Designing a nanobody against a DUF5655 domain-containing protein

An arginine in a helix stands out at this site, a positive charge beside a stretch of leucines and isoleucines. It belongs to the target, a DUF5655 domain-containing protein from unclassified Chloroflexota. The structures and binding effects described here all come from prediction, not measurement.

Target sequence: MEQLDPVILRITKSQIAFYHRRAFAWAWIPSRYLPRATAPLVLSLSLHRRDPSTRWKEIVEPAAGHFMHHLELFSVDQLDVQLLGWLQEAFILAG

Starting nanobody: DVQLQASGGGSVQAGGSLRLSCVASQNLADFALLGWYRQVPGSQRERVALILGDRALYAGSVEGRFTISRDNAKNSIYLQMNNLKPEDSAVYYCRALSTRDYWGQGTQVTVSS

Backbone model:
Amino acid sequence: MEQLDPVILRITKSQIAFYHRRAFAWAWIPSRYLPRATAPLVLSLSLHRRDPSTRWKEIVEPAAGHFMHHLELFSVDQLDVQLLGWLQEAFILAG
Amino acid sequence: DVQLQASGGGSVQAGGSLRLSCVASQNLADFALLGWYRQVPGSQRERVALILGDRALYAGSVEGRFTISRDNAKNSIYLQMNNLKPEDSAVYYCRALSTRDYWGQGTQVTVSS
């Protein structure tokens, strides 16, 4: 995220949306939507492919050719180079 | 323009506590990410604790010992550090991120065994 420029942020009480012409990633609070959720945050990002990594909690296709990838965040240690690579891919696809 | 002023560092024995403060020159609600980072000479700056929206995330090495918080009325971000260990010794930097990225000047924490 720190290396993605320009990115426009839209902030509410329950989520942060990341824009490059259109929204491409979200940070949101699962306990407000999923009563059994224990993760403090979920990072969601849109790719035009289903990524094979086992790190994803869930991958859904809300619109044809758009795959929403969900990653549960428990620790800042999870904000690594692999995740930055996925965010960069989503950023490029949004523009 | 945003300015961040970090303070509260010092020397303490292992097992002790310190509270770091960071005062911003504008409203904290304007930022997507607020956080504390630390750096030991010769190493990369590492994430310690972040606030994203109204949720806090911590590095595994400080989970249960450190608490990040904010006070929007005082435009301040805090890091309560309990049960300090020698490996917590570092310069601690506060950060505020919106469309622009702002950092405090750093405050030294030294934990002796």
């Amino acid at each position: 995220m720190e290396q993605l420029d320009p990115v426009i942020l839209r902030i509410t009480k329950s989520q942060i949306a990341f824009y490059h012409r259109r929204a491409f990633a979200w940070a949101w609070i699962p306990s407000r939507y999923l009563p059994r959720a224990t993760a403090p945050l979920v990072l969601s990002l849109s790719l035009h492919r289903r990524d094979p990594s086992t790190r994803w909690k869930e991958i859904v296709e809300p619109a044809a050719g758009h795959f929403m990838h969900h990653l549960e965040l428990f620790s800042v240690d999870q904000l690594d180079v692999q995740l930055l690579g996925w965010l960069q891919e989503a950023f490029i696809l949004a523009g | 323009d945003v300015q961040l002023q970090a303070s509260g560092g010092g020397s303490v024995q292992a097992g002790g506590s310190l509270r770091l403060s960071c005062v911003a020159s504008q409203n904290l609600a304007d930022f997507a990410l607020l956080g504390w980072y630390r750096q030991v000479p010769g190493s990369q700056r590492e994430r310690v604790a972040l606030i994203l929206g109204d949720r806090a995330l911590y590095a595994g090495s400080v989970e249960g010992r450190f608490t990040i918080s904010r006070d929007n009325a005082k435009n301040s971000i805090y890091l309560q550090m309990n049960n300090l260990k020698p490996e917590d010794s570092a310069v601690y930097y506060c950060r505020a991120l919106s469309t622009r990225d702002y950092w405090g000047q750093g405050t030294q924490v030294t934990v002796s065994s």

Numbering runs sequentially along each chain, with no antibody scheme. That arginine is target R32, and it forms a salt bridge with binder D54 in CDR2. The rest of CDR2 lies across target I16, I29, P40, L41 and L73 through V76. Each mutant is built from the incumbent, the best design so far, and compared with it.

What happens with D54T in the binder's CDR2? The mutant is inferior by the score. Threonine has no negative charge to offer target R32, so the salt bridge presumably matters in this design, but the mutant's pose is too uncertain to confirm it.

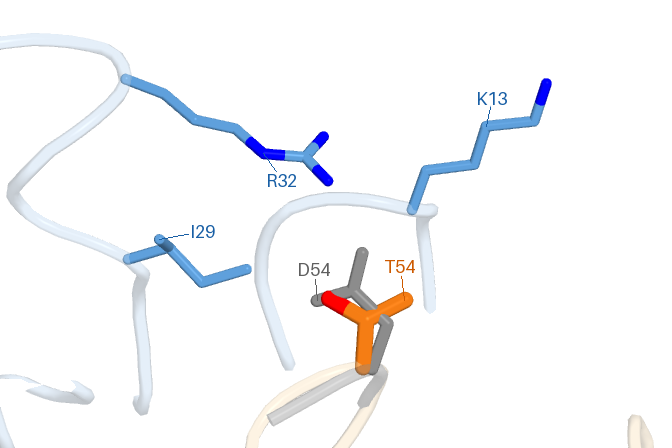
D54T laid onto the earlier pose near target K13, I29 and R32, with the old side chain gray, the new one orange and target residues blue. Throughout, dashed lines are the polar contacts of just the one model drawn; a bond that most other predictions lack is treated as absent in the text.

How do R55A in CDR2 and D101S in CDR3 fare together? By the score, the pair is far superior and becomes the incumbent. Binder R55 packs against target I29 and L41 and hydrogen-bonds to S31, but holds a positive charge near R32. Alanine gives up the hydrogen bond, keeps both packing partners and adds P40. Position 101 has no steady contact either way. Relief of repulsion is a plausible cause, though neither mutation is tested alone.

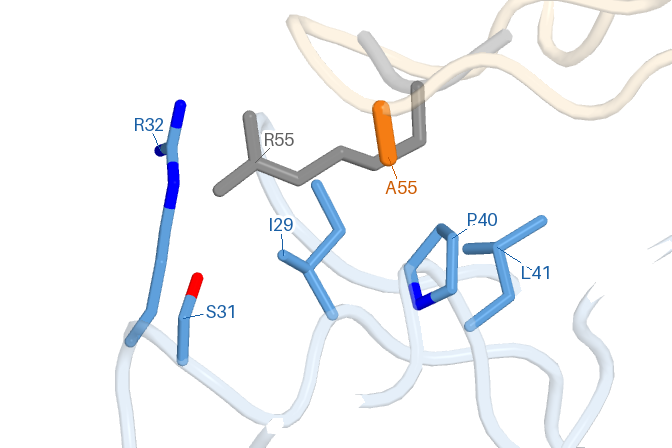
R55A with target I29, S31, R32, P40 and L41.

What about A59Y in CDR2 with S98Q in CDR3? This mutant is far inferior by the score. Binder A59 only grazes target S75, V76 and D77, and S98 grazes L9. The larger side chains may not fit, but no reliable pose emerges to show which, if either, is crowded.

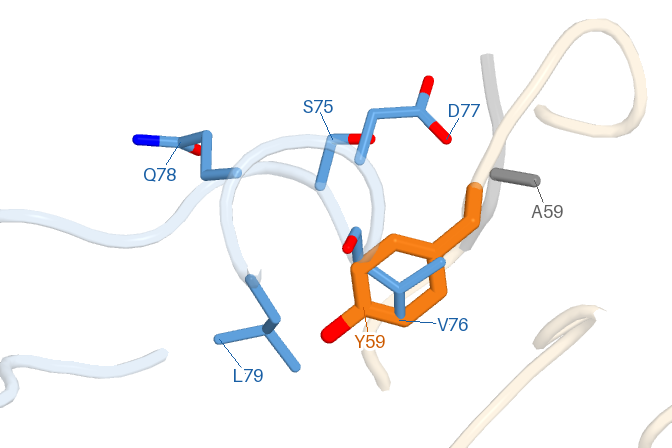
A59Y laid onto the earlier pose beside target S75, V76 and D77.

How does G53L in CDR2 compare? It is superior by the score and is carried forward. Glycine just brushes target K13, whereas leucine reaches Q15, I16, W28 and I29. Binder L52 loses its contact with I29, and L57 its contact with L41, but covering this largely hydrophobic patch appears to outweigh both losses.

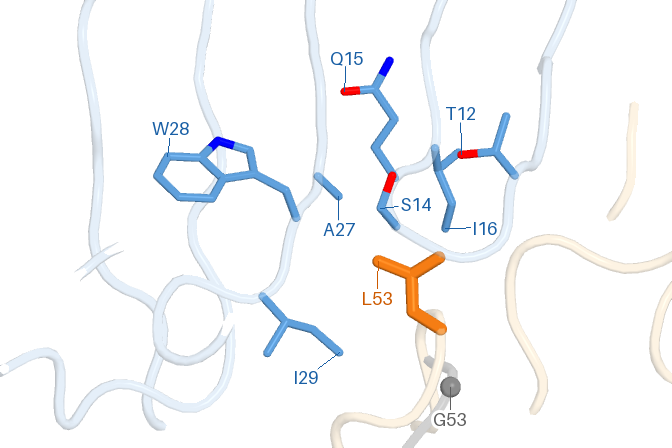
G53L among target Q15, I16, W28 and I29.

What follows from L53V and A56G, both in CDR2? The result is inferior by the score. The shorter valine keeps target I29 and picks up K13, but loses Q15, I16 and W28. Position 56 hardly meets P40 in either form. Reduced packing could be responsible, as could the flexibility that glycine adds.

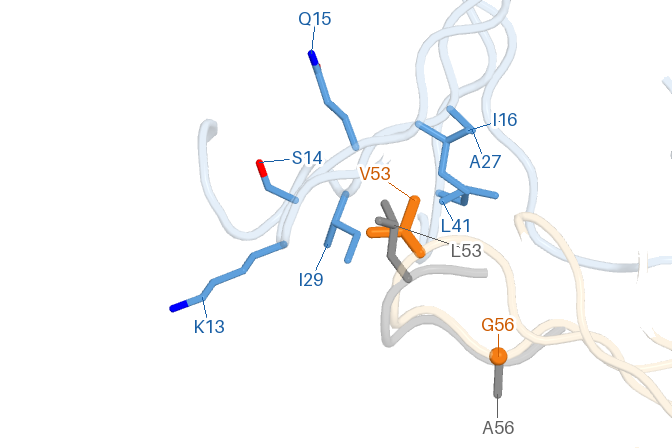
L53V and A56G, with target K13, Q15, I16, I29 and L41.

Where does S98I in CDR3 leave the design? By the score, it is far inferior. Isoleucine might seem a natural partner for target L9, yet it makes only the same glancing contact as serine. The contacts do not explain the drop.

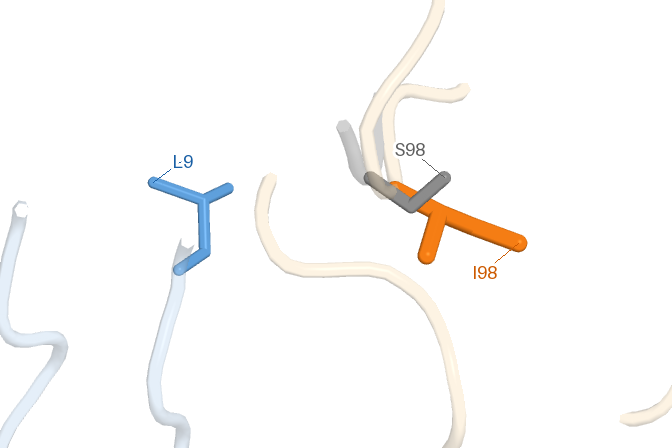
S98I beside target L9.

What comes of combining L28I and D30N in CDR1, Y58F in CDR2 and T99N in CDR3? The combination is superior by the score, and all four mutations enter the incumbent. Binder N99 gains a hydrogen bond to the backbone of target L9, where threonine has no steady contact. F58 keeps tyrosine's hydrogen bonds to S75 and V76, which use the binder's backbone and need no hydroxyl. Position 28 stays off the target, and position 30 still skims I11. The new bond may help, but the credit belongs to the set.

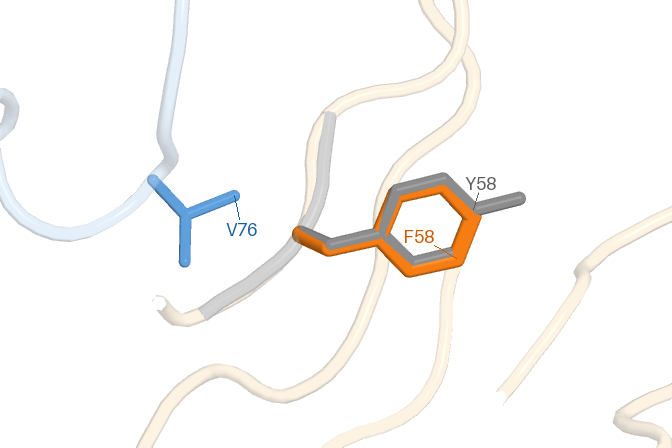
Y58F beside target V76.

How does the binder respond to L53K and F58Y in CDR2, plus N99D and S101D in CDR3? It becomes far inferior by the score. Lysine keeps target I16, trades Q15 and I29 for I11 and K13, and hydrogen-bonds to the T12 backbone, but it brings a charge to a greasy patch. D99 loses the bond to L9, and binder L97 leaves L9 too. Contacts at 58 and 101 are unchanged, so the changes at 53 and 99 are the more visible suspects.

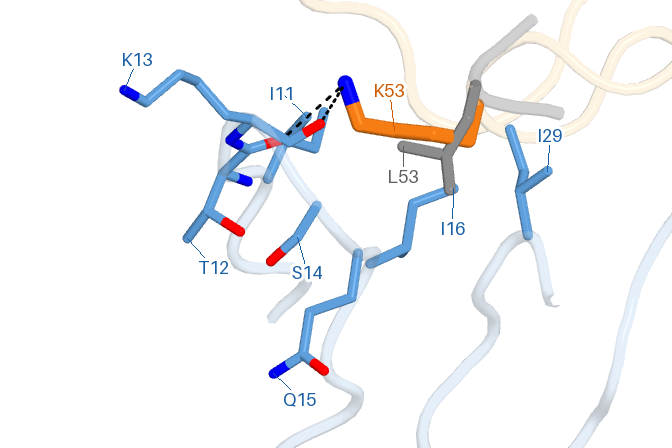
L53K among target I11, T12, K13, I16 and I29.

And F31Y in CDR1, L53A and A55R in CDR2, and N99E in CDR3? These four give a design far inferior by the score. A53 retains only target I16. R55 packs much as alanine does but returns a positive charge to the vicinity of R32, and the salt bridge from binder D54 disappears. E99 exchanges the L9 hydrogen bond for packing on I8, while position 31 stays at the fringe of I11. A few contacts gained elsewhere apparently cannot compensate.

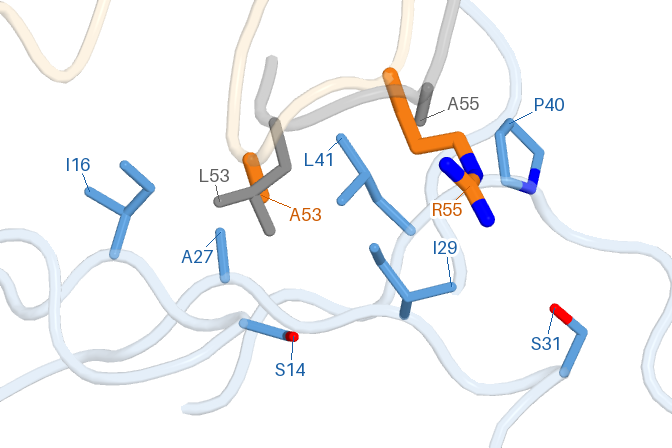
L53A and A55R, with target I16, I29, S31, P40 and L41.

What does A55P do in CDR2? The proline mutant is far inferior by the score. Alanine nestles against target I29, P40 and L41. Proline is also small and nonpolar, but it restricts the backbone and lacks an amide hydrogen, so it may distort the loop. With no dependable pose, that remains a guess.

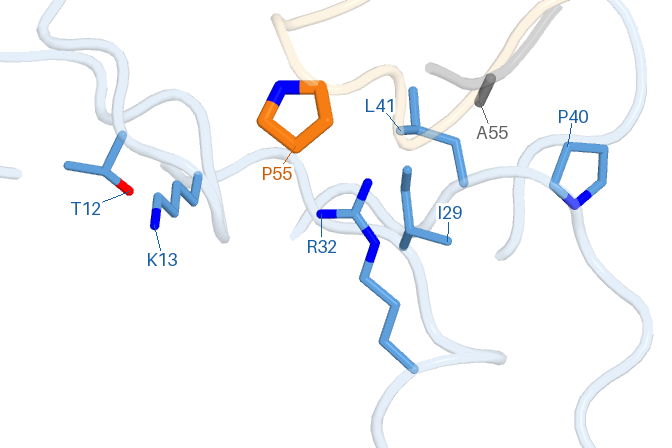
A55P laid onto the earlier pose near target I29, P40 and L41.

How does L50Y in CDR2 turn out? By the score, it is inferior. Tyrosine keeps leucine's contact with target V76 and extends to L79, so touching more residues is not enough. The bulky, polar-tipped ring may suit this nonpolar spot less well, though the contacts show no clear cause.

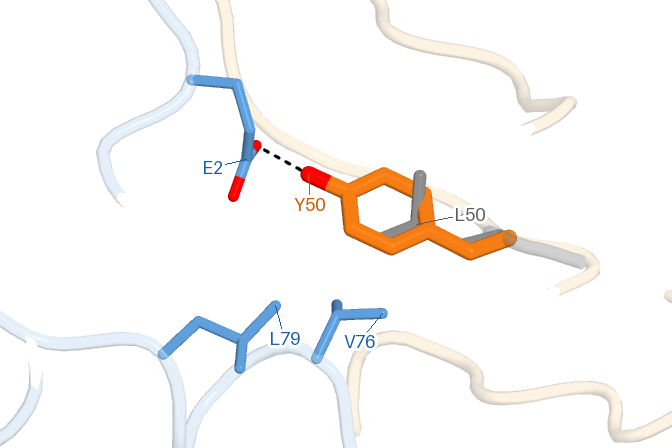
L50Y near target E2, V76 and L79.

What if F31I and A32Q in CDR1 join L57M in CDR2 and S101R in CDR3? That mutant is far inferior by the score. Binder I31 drifts off target I11, and the polar Q32 keeps I11 but loses I16. M57 holds L73 and F74 while swapping P40 for L41 and S75. R101 makes no steady contact. Binder R100 gains a salt bridge to target D5, but L97 loses L9. Poorer hydrophobic packing may contribute, though no single mutation can be blamed.

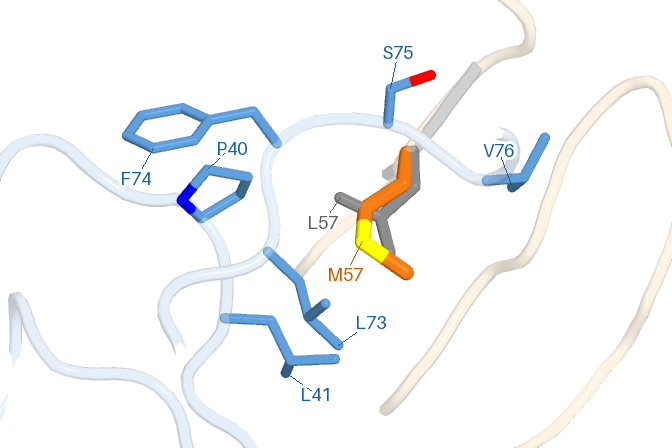
L57M with target P40, L41, L73, F74 and S75.

What is the effect of L57F in CDR2 with R95T in CDR3? The pair proves far inferior by the score. T95 cannot keep arginine's salt bridge to target E2. F57 adds L41 and S75 to leucine's partners, but binder L52, A55 and L97 lose target I16, I29 and L9, respectively. Both the missing charge pair and the shifted packing could be costly.

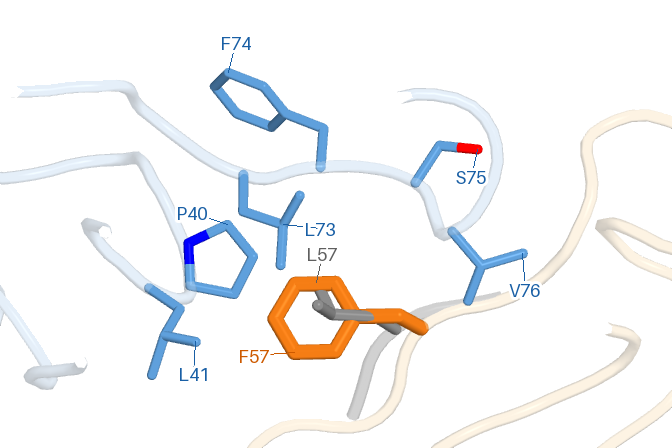
L57F against target P40, L41, L73, F74 and S75.

What does D54T do in the present incumbent? It comes out about level by the score, and D54 stays. Threonine only brushes target I29 and R32, the salt bridge is gone, and binder A55 loses I29. The bridge thus seems dispensable here, unlike in the starting design. Perhaps the aspartate was offsetting binder R55, or perhaps the contacts added since then now hold the loop.

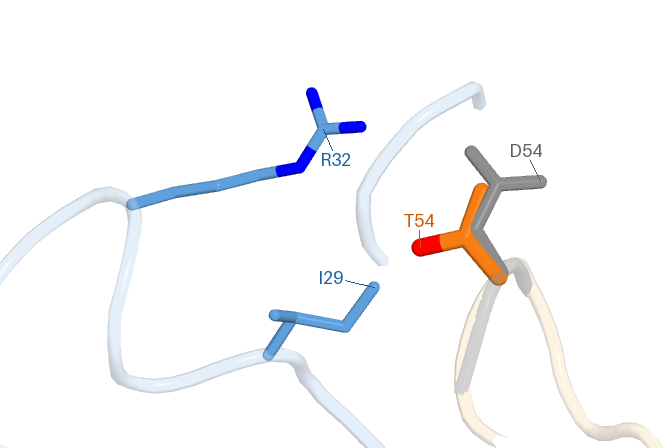
D54T beside target I29 and R32.

How about L53N in CDR2 with S101D in CDR3? By the score, this pairing is far inferior. Asparagine is near leucine in size but polar, and it keeps target I16 while losing Q15 and I29. D101 has no steady contact. The result fits a preference for leucine at 53, although an indirect effect of D101 is possible.

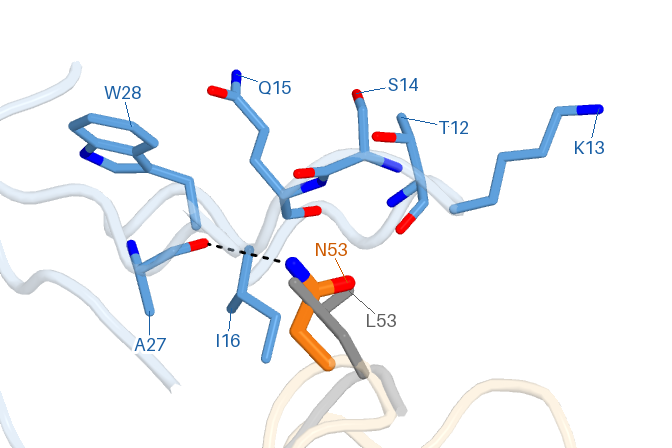
L53N near target Q15, I16 and W28.

What happens when L57F accompanies S101D? The mutant is inferior by the score. Phenylalanine adds target L41 and D101 stays off the target, while binder L52, A55 and L97 again lose I16, I29 and L9. The same losses in both F57 mutants suggest that the ring displaces other packing. The milder drop here may reflect the retained R95, but the mutants also differ at 101.

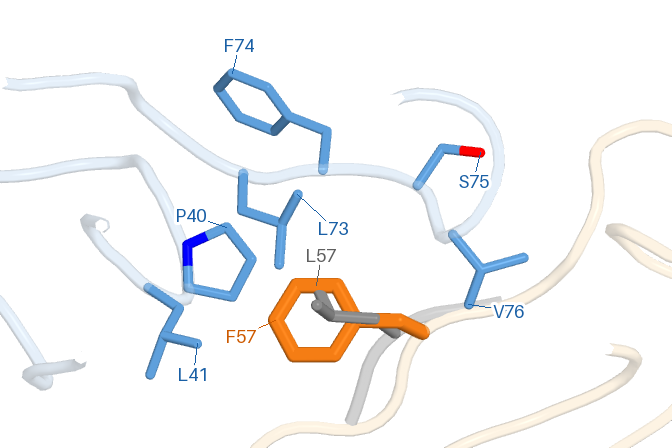
L57F with target P40, L41, L73 and F74.

What results from N30D in CDR1, L53F in CDR2, and N99T and S101D in CDR3? Together they are far inferior by the score. F53 keeps leucine's partners and adds target I11 and S14, but T99 loses the hydrogen bond to L9. Position 30 remains marginal and 101 out of contact. The lost bond, the larger ring or the added negative charges could each play a part.

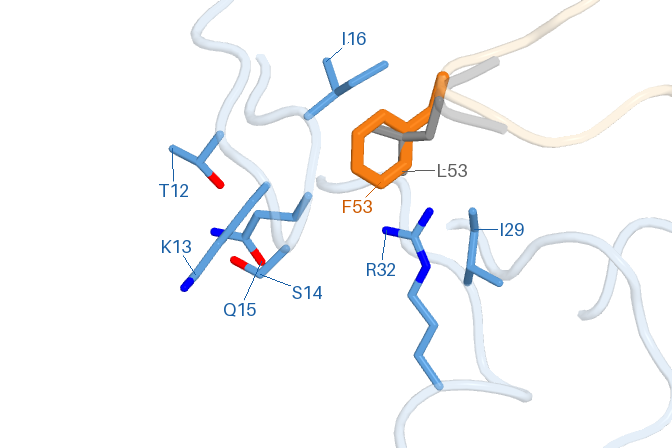
L53F among target S14, Q15, I16 and I29.

The best design overall carries L28I, D30N, G53L, R55A, Y58F, T99N and D101S. It is far superior to the start by the score, and its interface is predicted with confidence.

Final nanobody: DVQLQASGGGSVQAGGSLRLSCVASQNIANFALLGWYRQVPGSQRERVALILLDAALFAGSVEGRFTISRDNAKNSIYLQMNNLKPEDSAVYYCRALSNRSYWGQGTQVTVSS

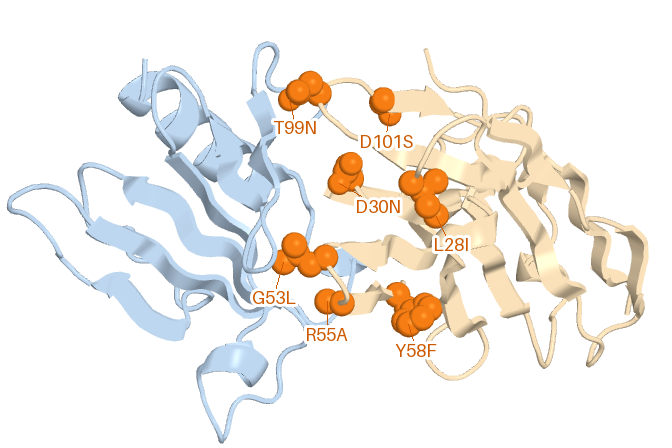
The final complex, with the target pale blue, the binder pale orange and the side chains that differ from the start as orange spheres.

For this target, the predictions favor a largely nonpolar CDR2. Leucine at binder position 53 covers target Q15, I16 and I29, alanine at 55 fits against I29, P40 and L41, and leucines at 50, 52 and 57 extend the packing from I16 to V76. Binder A32 and L97 cover target I11, I16 and L9. Polar anchors complete the modelled interface: binder R95 pairs with target E2, N99 and framework R47 bond to the backbones of L9 and L79, and the backbones of F58 and G60 engage S75 through D77. An acid at 54 complements target R32 but appears optional in the final design.

The predictions weigh against proline at 55, tyrosine at 50 and isoleucine at 98. With less certainty, because these changes come in combinations, they also disfavor arginine at 55, short, polar or aromatic replacements for L53, a ring at 57, and giving up R95 or N99.